# Side-chain swaps in a minibinder against a Nostoc calcium-binding protein

Target, a calcium-binding protein from Nostoc: MADYRIRFSDPNDPLAVFQYDTEITGTQFNNRLQGTNSSDLIRGGAGNDTLLGGNGNDILIGIGNYNETDRDVLTGGGGVDIYVAGNGEANFYNNPTGDAIITDYNSSETIVINGDRELRFAAKSVANVGTSSPDLIISAGNLSQVIIQDFGSTNNLNFFKTDYEGENDLGGVFLV

Starting binder: MSPEHYEEAFKLAIRVYKETGNPEKAIQAFLEFQEKVLKEHPEEKNPLPPEKIRNIVLYGISELEARR

In silico complex, binder last:
């Protein structure tokens, strides 16, 4: 059984505006973190982590700080989930060996990526990721950030940047 | 909606949050803007579903609060 910490919404937590019931945080080691049937906030931390949201509207963050180097596998499960690979300051996967693999993305869900560097989209079948169907690789510069498993087209994606011209409070977050 | 219209909707939502302190009002503002745009521009496609709008607005609010 993973070590879970259950938290009620905390008004001092920046993510408290998301109505989640449980917060689960990994360690610096490779973790397999299983969410509940409720809305969860799951943070893998360092290490090659597997995050399983379960049912509910979950927030999955494979790596919590930029400059971590690991590959994480994120499965949102049921509900409408959010996958976070970057914030307004930077992308979290800033090393050639790390990225986030999202196994069950659908277009009603959201992927958060920093878009200050040019984002690139490539469809190809990635070795050991899903089936032989093409995956979608989202890269910032030459560094892979997110691989959407078996999702080989941008046709059902909506992209926009969160910058507010004249008031750049939020930075250059790209929402997919 | 076009990417430009979605950006406008998001800016409106954040402004409403800054003025009211109320995430639900910000989410509603985005939804109403989208409905108006889609009525005025029926050629535009790919409306965002309500739960995705909620997540986008709440994520924007969380980024705003993290900078305070």
């Amino acid at each position: 059984m993973a070590d879970y910490r259950i938290r009620f919404s905390d008004p001092n937590d920046p993510l408290a505006v998301f109505q989640y019931d449980t917060e689960i945080t990994g360690t610096q080691f490779n973790n397999r973190l299983q969410g509940t049937n409720s809305s969860d906030l799951i943070r893998g931390g360092a290490g090659n982590d597997t995050l399983l949201g379960g049912n509910g509207n979950d927030i999955l963050i494979g790596i919590g700080n930029y400059n971590e180097t690991d590959r994480d596998v994120l499965t949102g499960g049921g509900g409408v989930d959010i996958y976070v690979a970057g914030n307004g300051e930077a992308n979290f996967y800033n090393n050639p060996t790390g990225d986030a693999i999202i196994t069950d993305y659908n277009s009603s869900e959201t992927i958060v990526i920093n878009g200050d560097r040019e984002l690139r989209f490539a469809a190809k079948s990635v070795a050991n990721v899903g089936t032989s169907s093409p995956d979608l690789i989202i890269s910032a510069g030459n560094l892979s950030q997110v691989i959407i498993q078996d999702f080989g087209s941008t046709n059902n994606l909506n992209f926009f940047k969160t910058d507010y011209e004249g008031e750049n409070d939020l930075g250059g977050v790209f929402l997919v | 909606m076009s990417p430009e219209h979605y950006e406008e909707a998001f800016k409106l939502a954040i402004r409403v949050y800054k003025e009211t302190g109320n995430p639900e009002k910000a989410i509603q503002a985005f939804l109403e803007f989208q409905e108006k745009v889609l009525k005025e521009h029926p050629e535009e496609k790919n409306p965002l579903p309500p739960e995705k709008i909620r997540n986008i607005v709440l994520y924007g609010i969380s980024e705003l609060e993290a900078r305070r």

All structures and outcomes here are computed by a model, not measured in the lab.

## Lys52Gln

Binder Lys52, in helix 3, hydrogen-bonds to the backbone of target Ser107 and Glu109. What does glutamine do here?

Prediction: The design is far superior by the score and is carried forward. Gln52 keeps both bonds, and binder Asn55 gains one to target Val80's backbone. A neutral amide may suit this loop better than a positive charge.

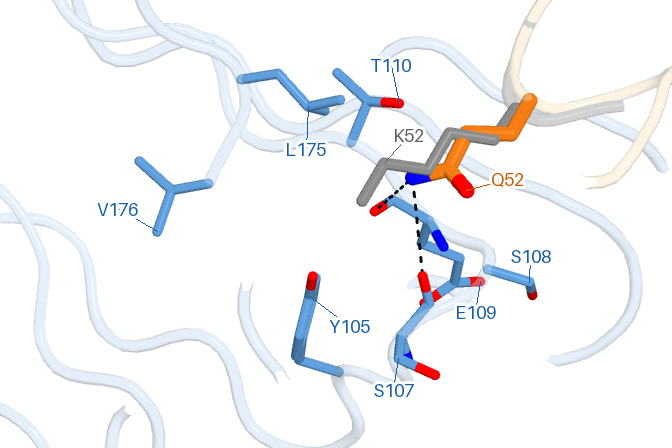
Lys52Gln near target Ser107 and Glu109, with the old side chain gray, the new one orange and target residues blue. Here and below, any dashes link polar atoms that lie close in one sampled model; only those that persist from model to model count as bonds in the text.

## Arg15Ile + Lys18Glu + Tyr59Ile + Ser62Thr

In helix 1, Arg15 has no steady contact and Lys18 salt-bridges target Glu167. In helix 3, Tyr59 meets target Phe18, Val84 and Val112, and Ser62 meets Pro14 and Leu15. How do these swaps fare?

Prediction: The effect is negative. The salt bridge disappears, Ile59 trades target Val84 for Ile82, and Thr62 touches target Arg7 instead. Thinner hydrophobic packing may contribute, though no swap is isolated.

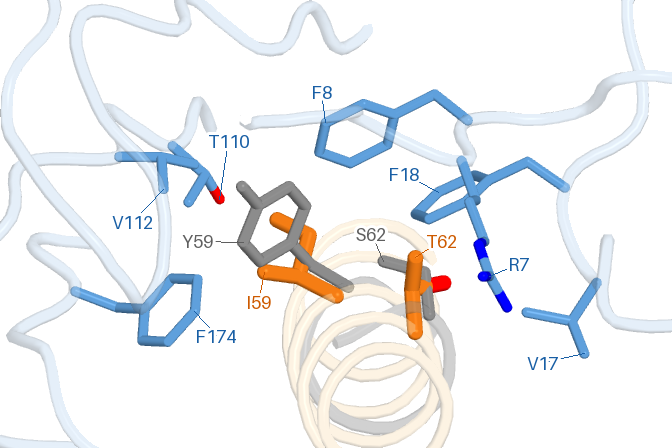
Tyr59Ile and Ser62Thr with target Arg7, Phe18 and Val112.

## Glu7Asp + Glu63Tyr

Glu7 in helix 1 only grazes the target. Glu63 in helix 3 lies against target Asn87 and Leu170 and hydrogen-bonds to Gly88's backbone. What follows from swapping both?

Prediction: This design is far inferior by the score. Asp7 stays peripheral, while Tyr63 keeps the packing but loses the hydrogen bond, a plausible cause.

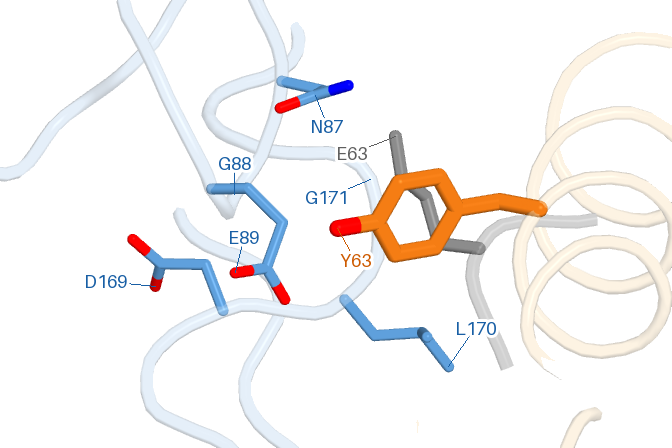
Glu63Tyr with target Asn87, Gly88 and Leu170.

## Tyr6Phe + Lys18Ala + Tyr59Trp + Ala66Met

Tyr6 in helix 1 touches target Asn158 and Phe160, and Ala66 in helix 3 touches Pro14. Binder Lys18 holds its salt bridge and Tyr59 its hydrophobic patch. How does this set compare?

Prediction: The effect is positive, making this the best design so far. Trp59 adds target Leu15 and Ile82, Met66 also reaches Leu15, and Phe6 trades Asn158 for Leu175. Together, these nonpolar contacts probably outweigh the lost salt bridge.

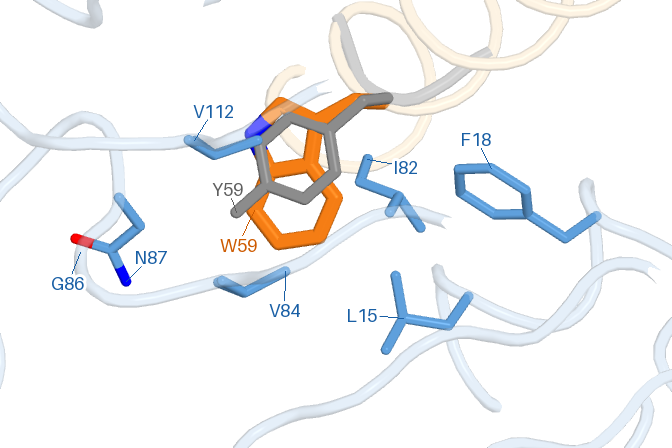
Tyr59Trp with target Leu15, Phe18, Ile82, Val84 and Val112.

## Glu51Ala + Gly60Ala

In helix 3, Glu51 hydrogen-bonds to target Asn57 and rests on Val80, while Gly60 brushes Leu170. Can alanine serve at both?

Prediction: The score marks the design as far inferior. Ala51 makes no steady contact, the binder shifts, and Gln52 loses its bond to target Ser107. A missing anchor at 51 or crowding at 60 could be responsible.

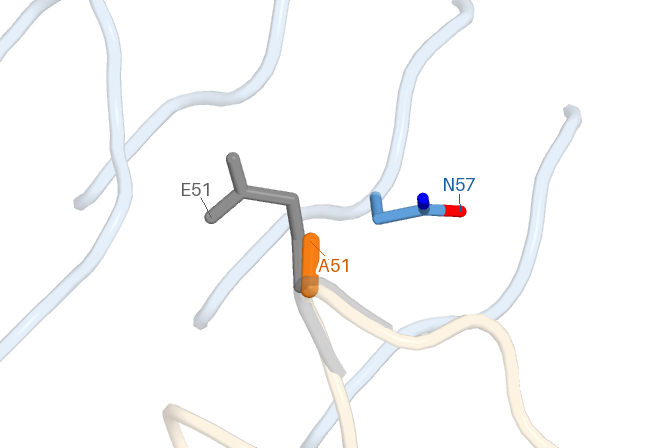
Glu51Ala near target Asn57, with the old binder laid onto the new pose.

## Phe6Met + Gln52Tyr + Glu65Gln + Met66Arg

Phe6 contacts target Phe160 and Leu175, and Gln52 makes its two backbone bonds. Late in helix 3, Glu65 and Met66 both touch target Pro14. What is the net result?

Prediction: The score is essentially unchanged, and the swaps are not kept. Tyr52 exchanges its hydrogen bonds for broader packing, Met6 loses target Leu175, and Arg66 salt-bridges target Glu89. Gains and losses may cancel.

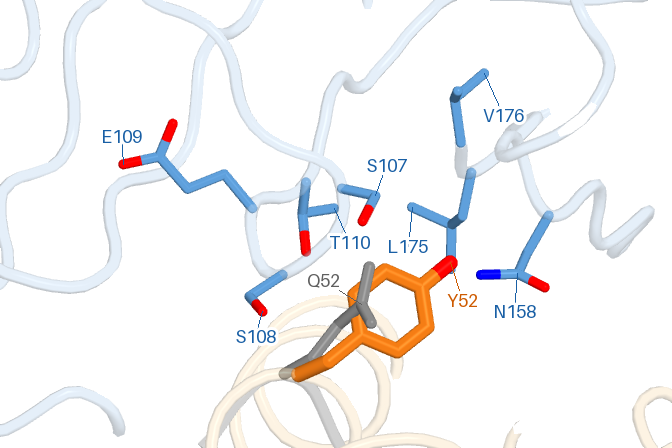
Gln52Tyr with target Ser108, Glu109, Thr110 and Val176.

## Leu48Ile + Gln52Lys + Leu58Thr + Trp59Tyr

Leu48, in a binder loop, touches target Phe160, and Leu58 in helix 3 covers Val17 and Phe18. Gln52 bonds to the target backbone and Trp59 spans the hydrophobic patch. What happens when all four change?

Prediction: The effect is strongly negative. The model cannot place the binder reliably, so contacts offer no explanation, although one swap undoes the favorable Lys52Gln.

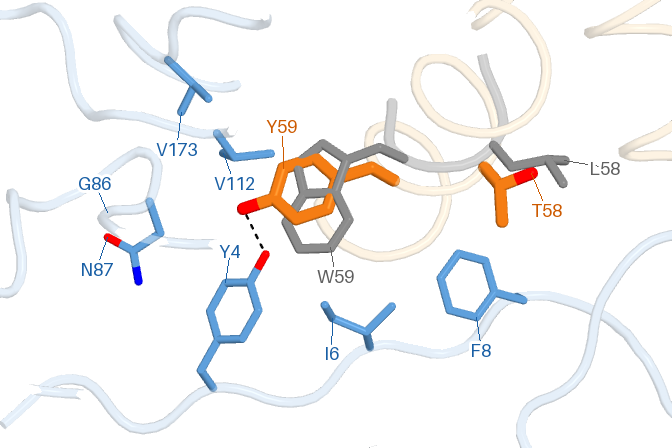
Trp59Tyr and Leu58Thr with target Tyr4, Ile6, Phe8 and Val112.

## Gln52Arg

Gln52 bonds to the backbone of target Ser107 and Glu109. How does a longer, charged donor compare?

Prediction: Arginine is inferior by the score. It keeps only the Ser107 bond. As with lysine, its length or charge may fit this loop poorly.

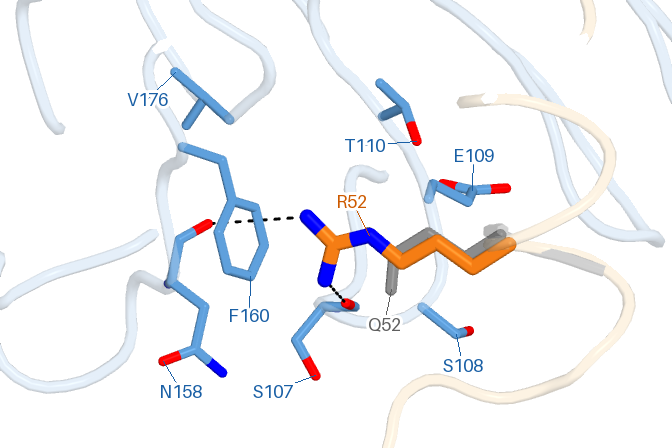
Gln52Arg with target Ser107, Ser108 and Glu109.

## Phe6Ile + Glu51Tyr + Gln52Tyr + Ile56Met

Phe6 and helix 3's Ile56 both touch target Leu175, while Glu51 and Gln52 hydrogen-bond to Asn57 and the Ser107 loop. Where do these swaps leave the design?

Prediction: It ends up far inferior by the score, with no trustworthy placement. Replacing both polar anchors with bulky rings may be costly, but the cause is unresolved.

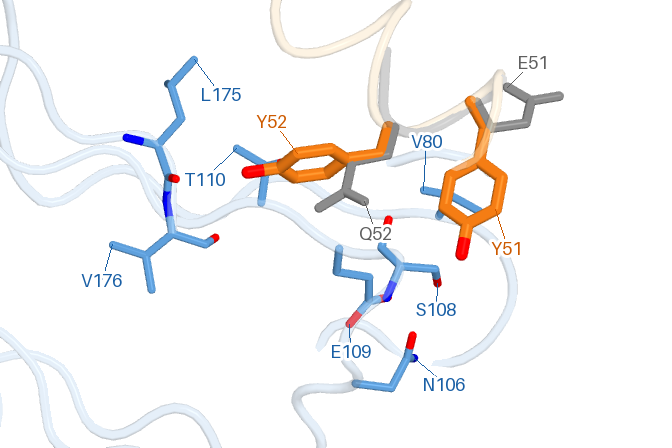
Gln52Tyr and Glu51Tyr near target Val80 and Glu109, with the variant laid onto the earlier design's pose.

## Glu51Gln + Gln52Lys + Leu58Arg + Leu64Phe

Along helix 3, Glu51 and Gln52 supply hydrogen bonds, Leu58 covers target Val17 and Phe18, and Leu64 meets Asn168 and Leu170. What does this combination do?

Prediction: A large negative effect results, and the binder's position is uncertain. The added positive charge at 52 and 58 is one suspect.

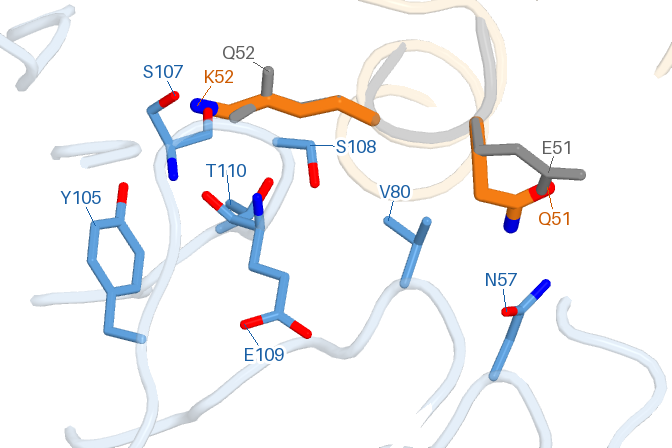
Gln52Lys and Glu51Gln near target Asn57 and Ser107, with the variant laid onto the earlier design's pose.

## Pro3Phe + Phe10Asn + Gln52His + Leu58Val

In helix 1, Pro3 skims target Phe160 and Phe10 lies against Thr162 and Leu170. Gln52 and Leu58 hold their helix 3 contacts. How do four replacements fare?

Prediction: By the score, the design is far inferior, and no dependable binding arrangement emerges. Shrinking the side chains at 10 and 58 may remove needed hydrophobic surface.

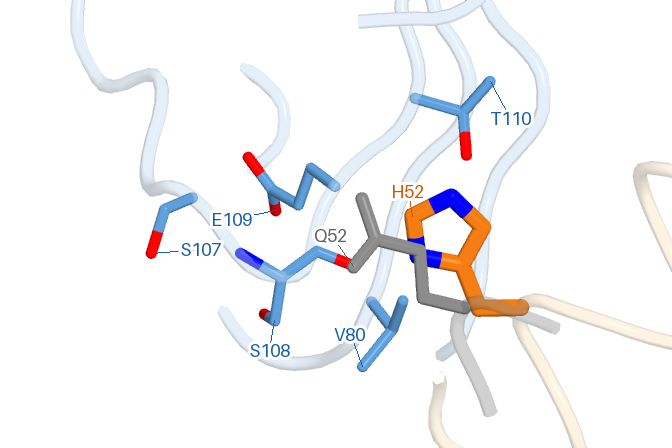
Gln52His with target Val80, Ser107 and Glu109.

## Leu58Arg

Leu58 sits on target Val17 and Phe18. What does arginine do on its own?

Prediction: The effect is strongly negative. Arg58 touches both and even bonds to Val17's backbone, but binder Trp59, Ser62 and Glu63 each lose a contact. A long, charged side chain on this nonpolar surface probably unsettles the helix's fit.

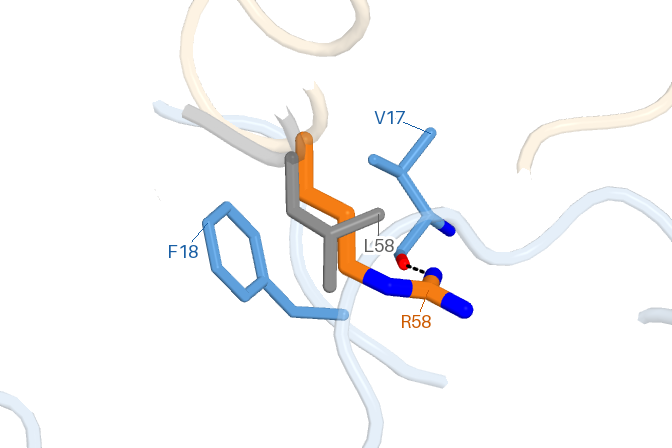
Leu58Arg with target Val17 and Phe18.

## Glu63Asp

Glu63 bonds to target Gly88's backbone and leans on Asn87 and Leu170. Does one carbon fewer matter?

Prediction: Aspartate is far inferior by the score. It keeps the bond but loses the packing, the reverse of tyrosine. The site seems to need both reach and a hydrogen-bonding tip.

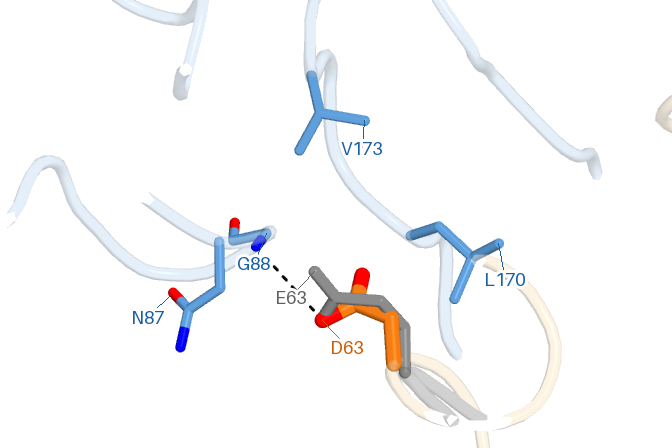
Glu63Asp with target Asn87, Gly88 and Leu170.

## Gln52Tyr

Gln52 grips the backbone of target Ser107 and Glu109. What is tyrosine's effect alone?

Prediction: It is strongly negative. The binder shifts, and Tyr52 bonds to target Thr110 and settles against Val80 and Ile82, while binder Glu51 and Asn55 lose Val80. The ring seems hard to accommodate; accompanying swaps may have compensated in the earlier design that scored level.

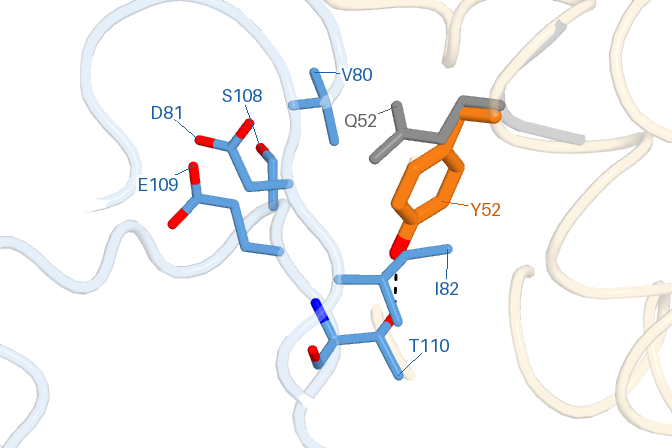
Gln52Tyr with target Val80, Ile82 and Thr110, with the old binder laid onto the new pose.

## Val16Arg + Ala18Lys

In helix 1, Val16 has no steady target contact and Ala18 just reaches target Asn168. What do two positive charges bring?

Prediction: The design is superior by the score and is kept. Neither new residue makes steady contact, yet binder Phe6 and Phe10 gain target Phe174, and Gln52 bonds to target Thr110. The benefit appears indirect, and the contacts do not reveal its origin.

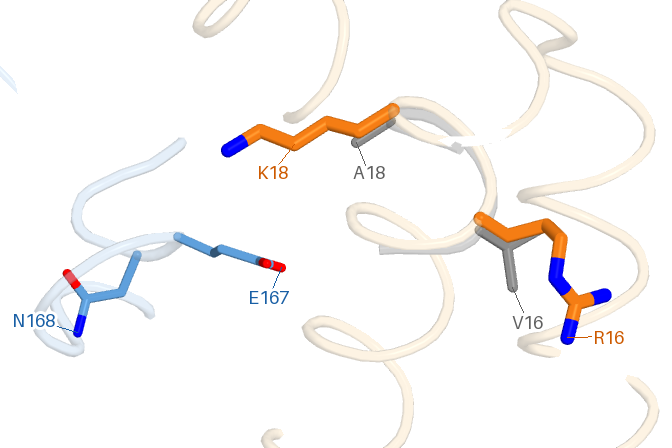
Ala18Lys and Val16Arg with target Glu167 and Asn168.

## What this target wants

The best design overall carries Tyr6Phe + Val16Arg + Lys52Gln + Tyr59Trp + Ala66Met, with Lys18 restored, and is far superior to the start by the score.

Final binder: MSPEHFEEAFKLAIRRYKETGNPEKAIQAFLEFQEKVLKEHPEEKNPLPPEQIRNIVLWGISELEMRR

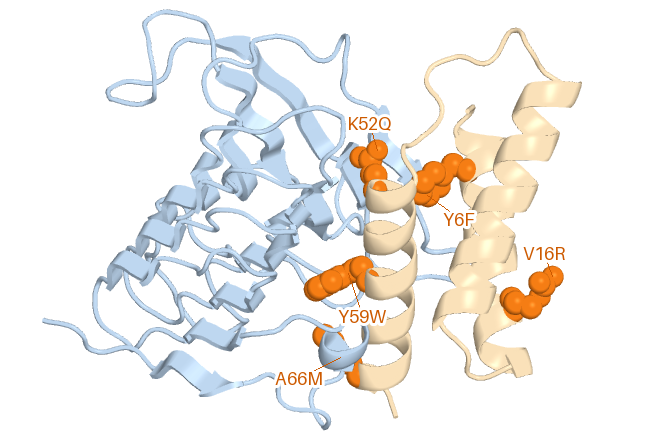
The final complex, with the target pale blue, the binder pale orange and side chains that differ from the start as orange spheres.

The predictions favor a binder whose helix 3 combines hydrophobic packing with polar anchors. Leu58 covers target Val17 and Phe18, Trp59 spans target Leu15, Phe18, Ile82, Val84 and Val112, and Met66 meets target Pro14 and Leu15. From helix 1, Phe6 and Phe10 cover target Phe160, Leu170 and Phe174. Support for these nonpolar choices comes from contacts and grouped swaps, except at 58.

The clearest polar preferences are neutral glutamine at 52, bonding to the target's Ser107 loop, and full-length glutamate at 63, reaching target Gly88 while packing beside it. Glu51, bonded to target Asn57, also looks worth keeping, though it was never swapped alone.

The predictions disfavor positive charge or a lone tyrosine swap at 52, arginine at 58, and a shorter acid at 63. A new hydrogen bond is no guarantee of better predicted binding when neighboring residues lose their contacts.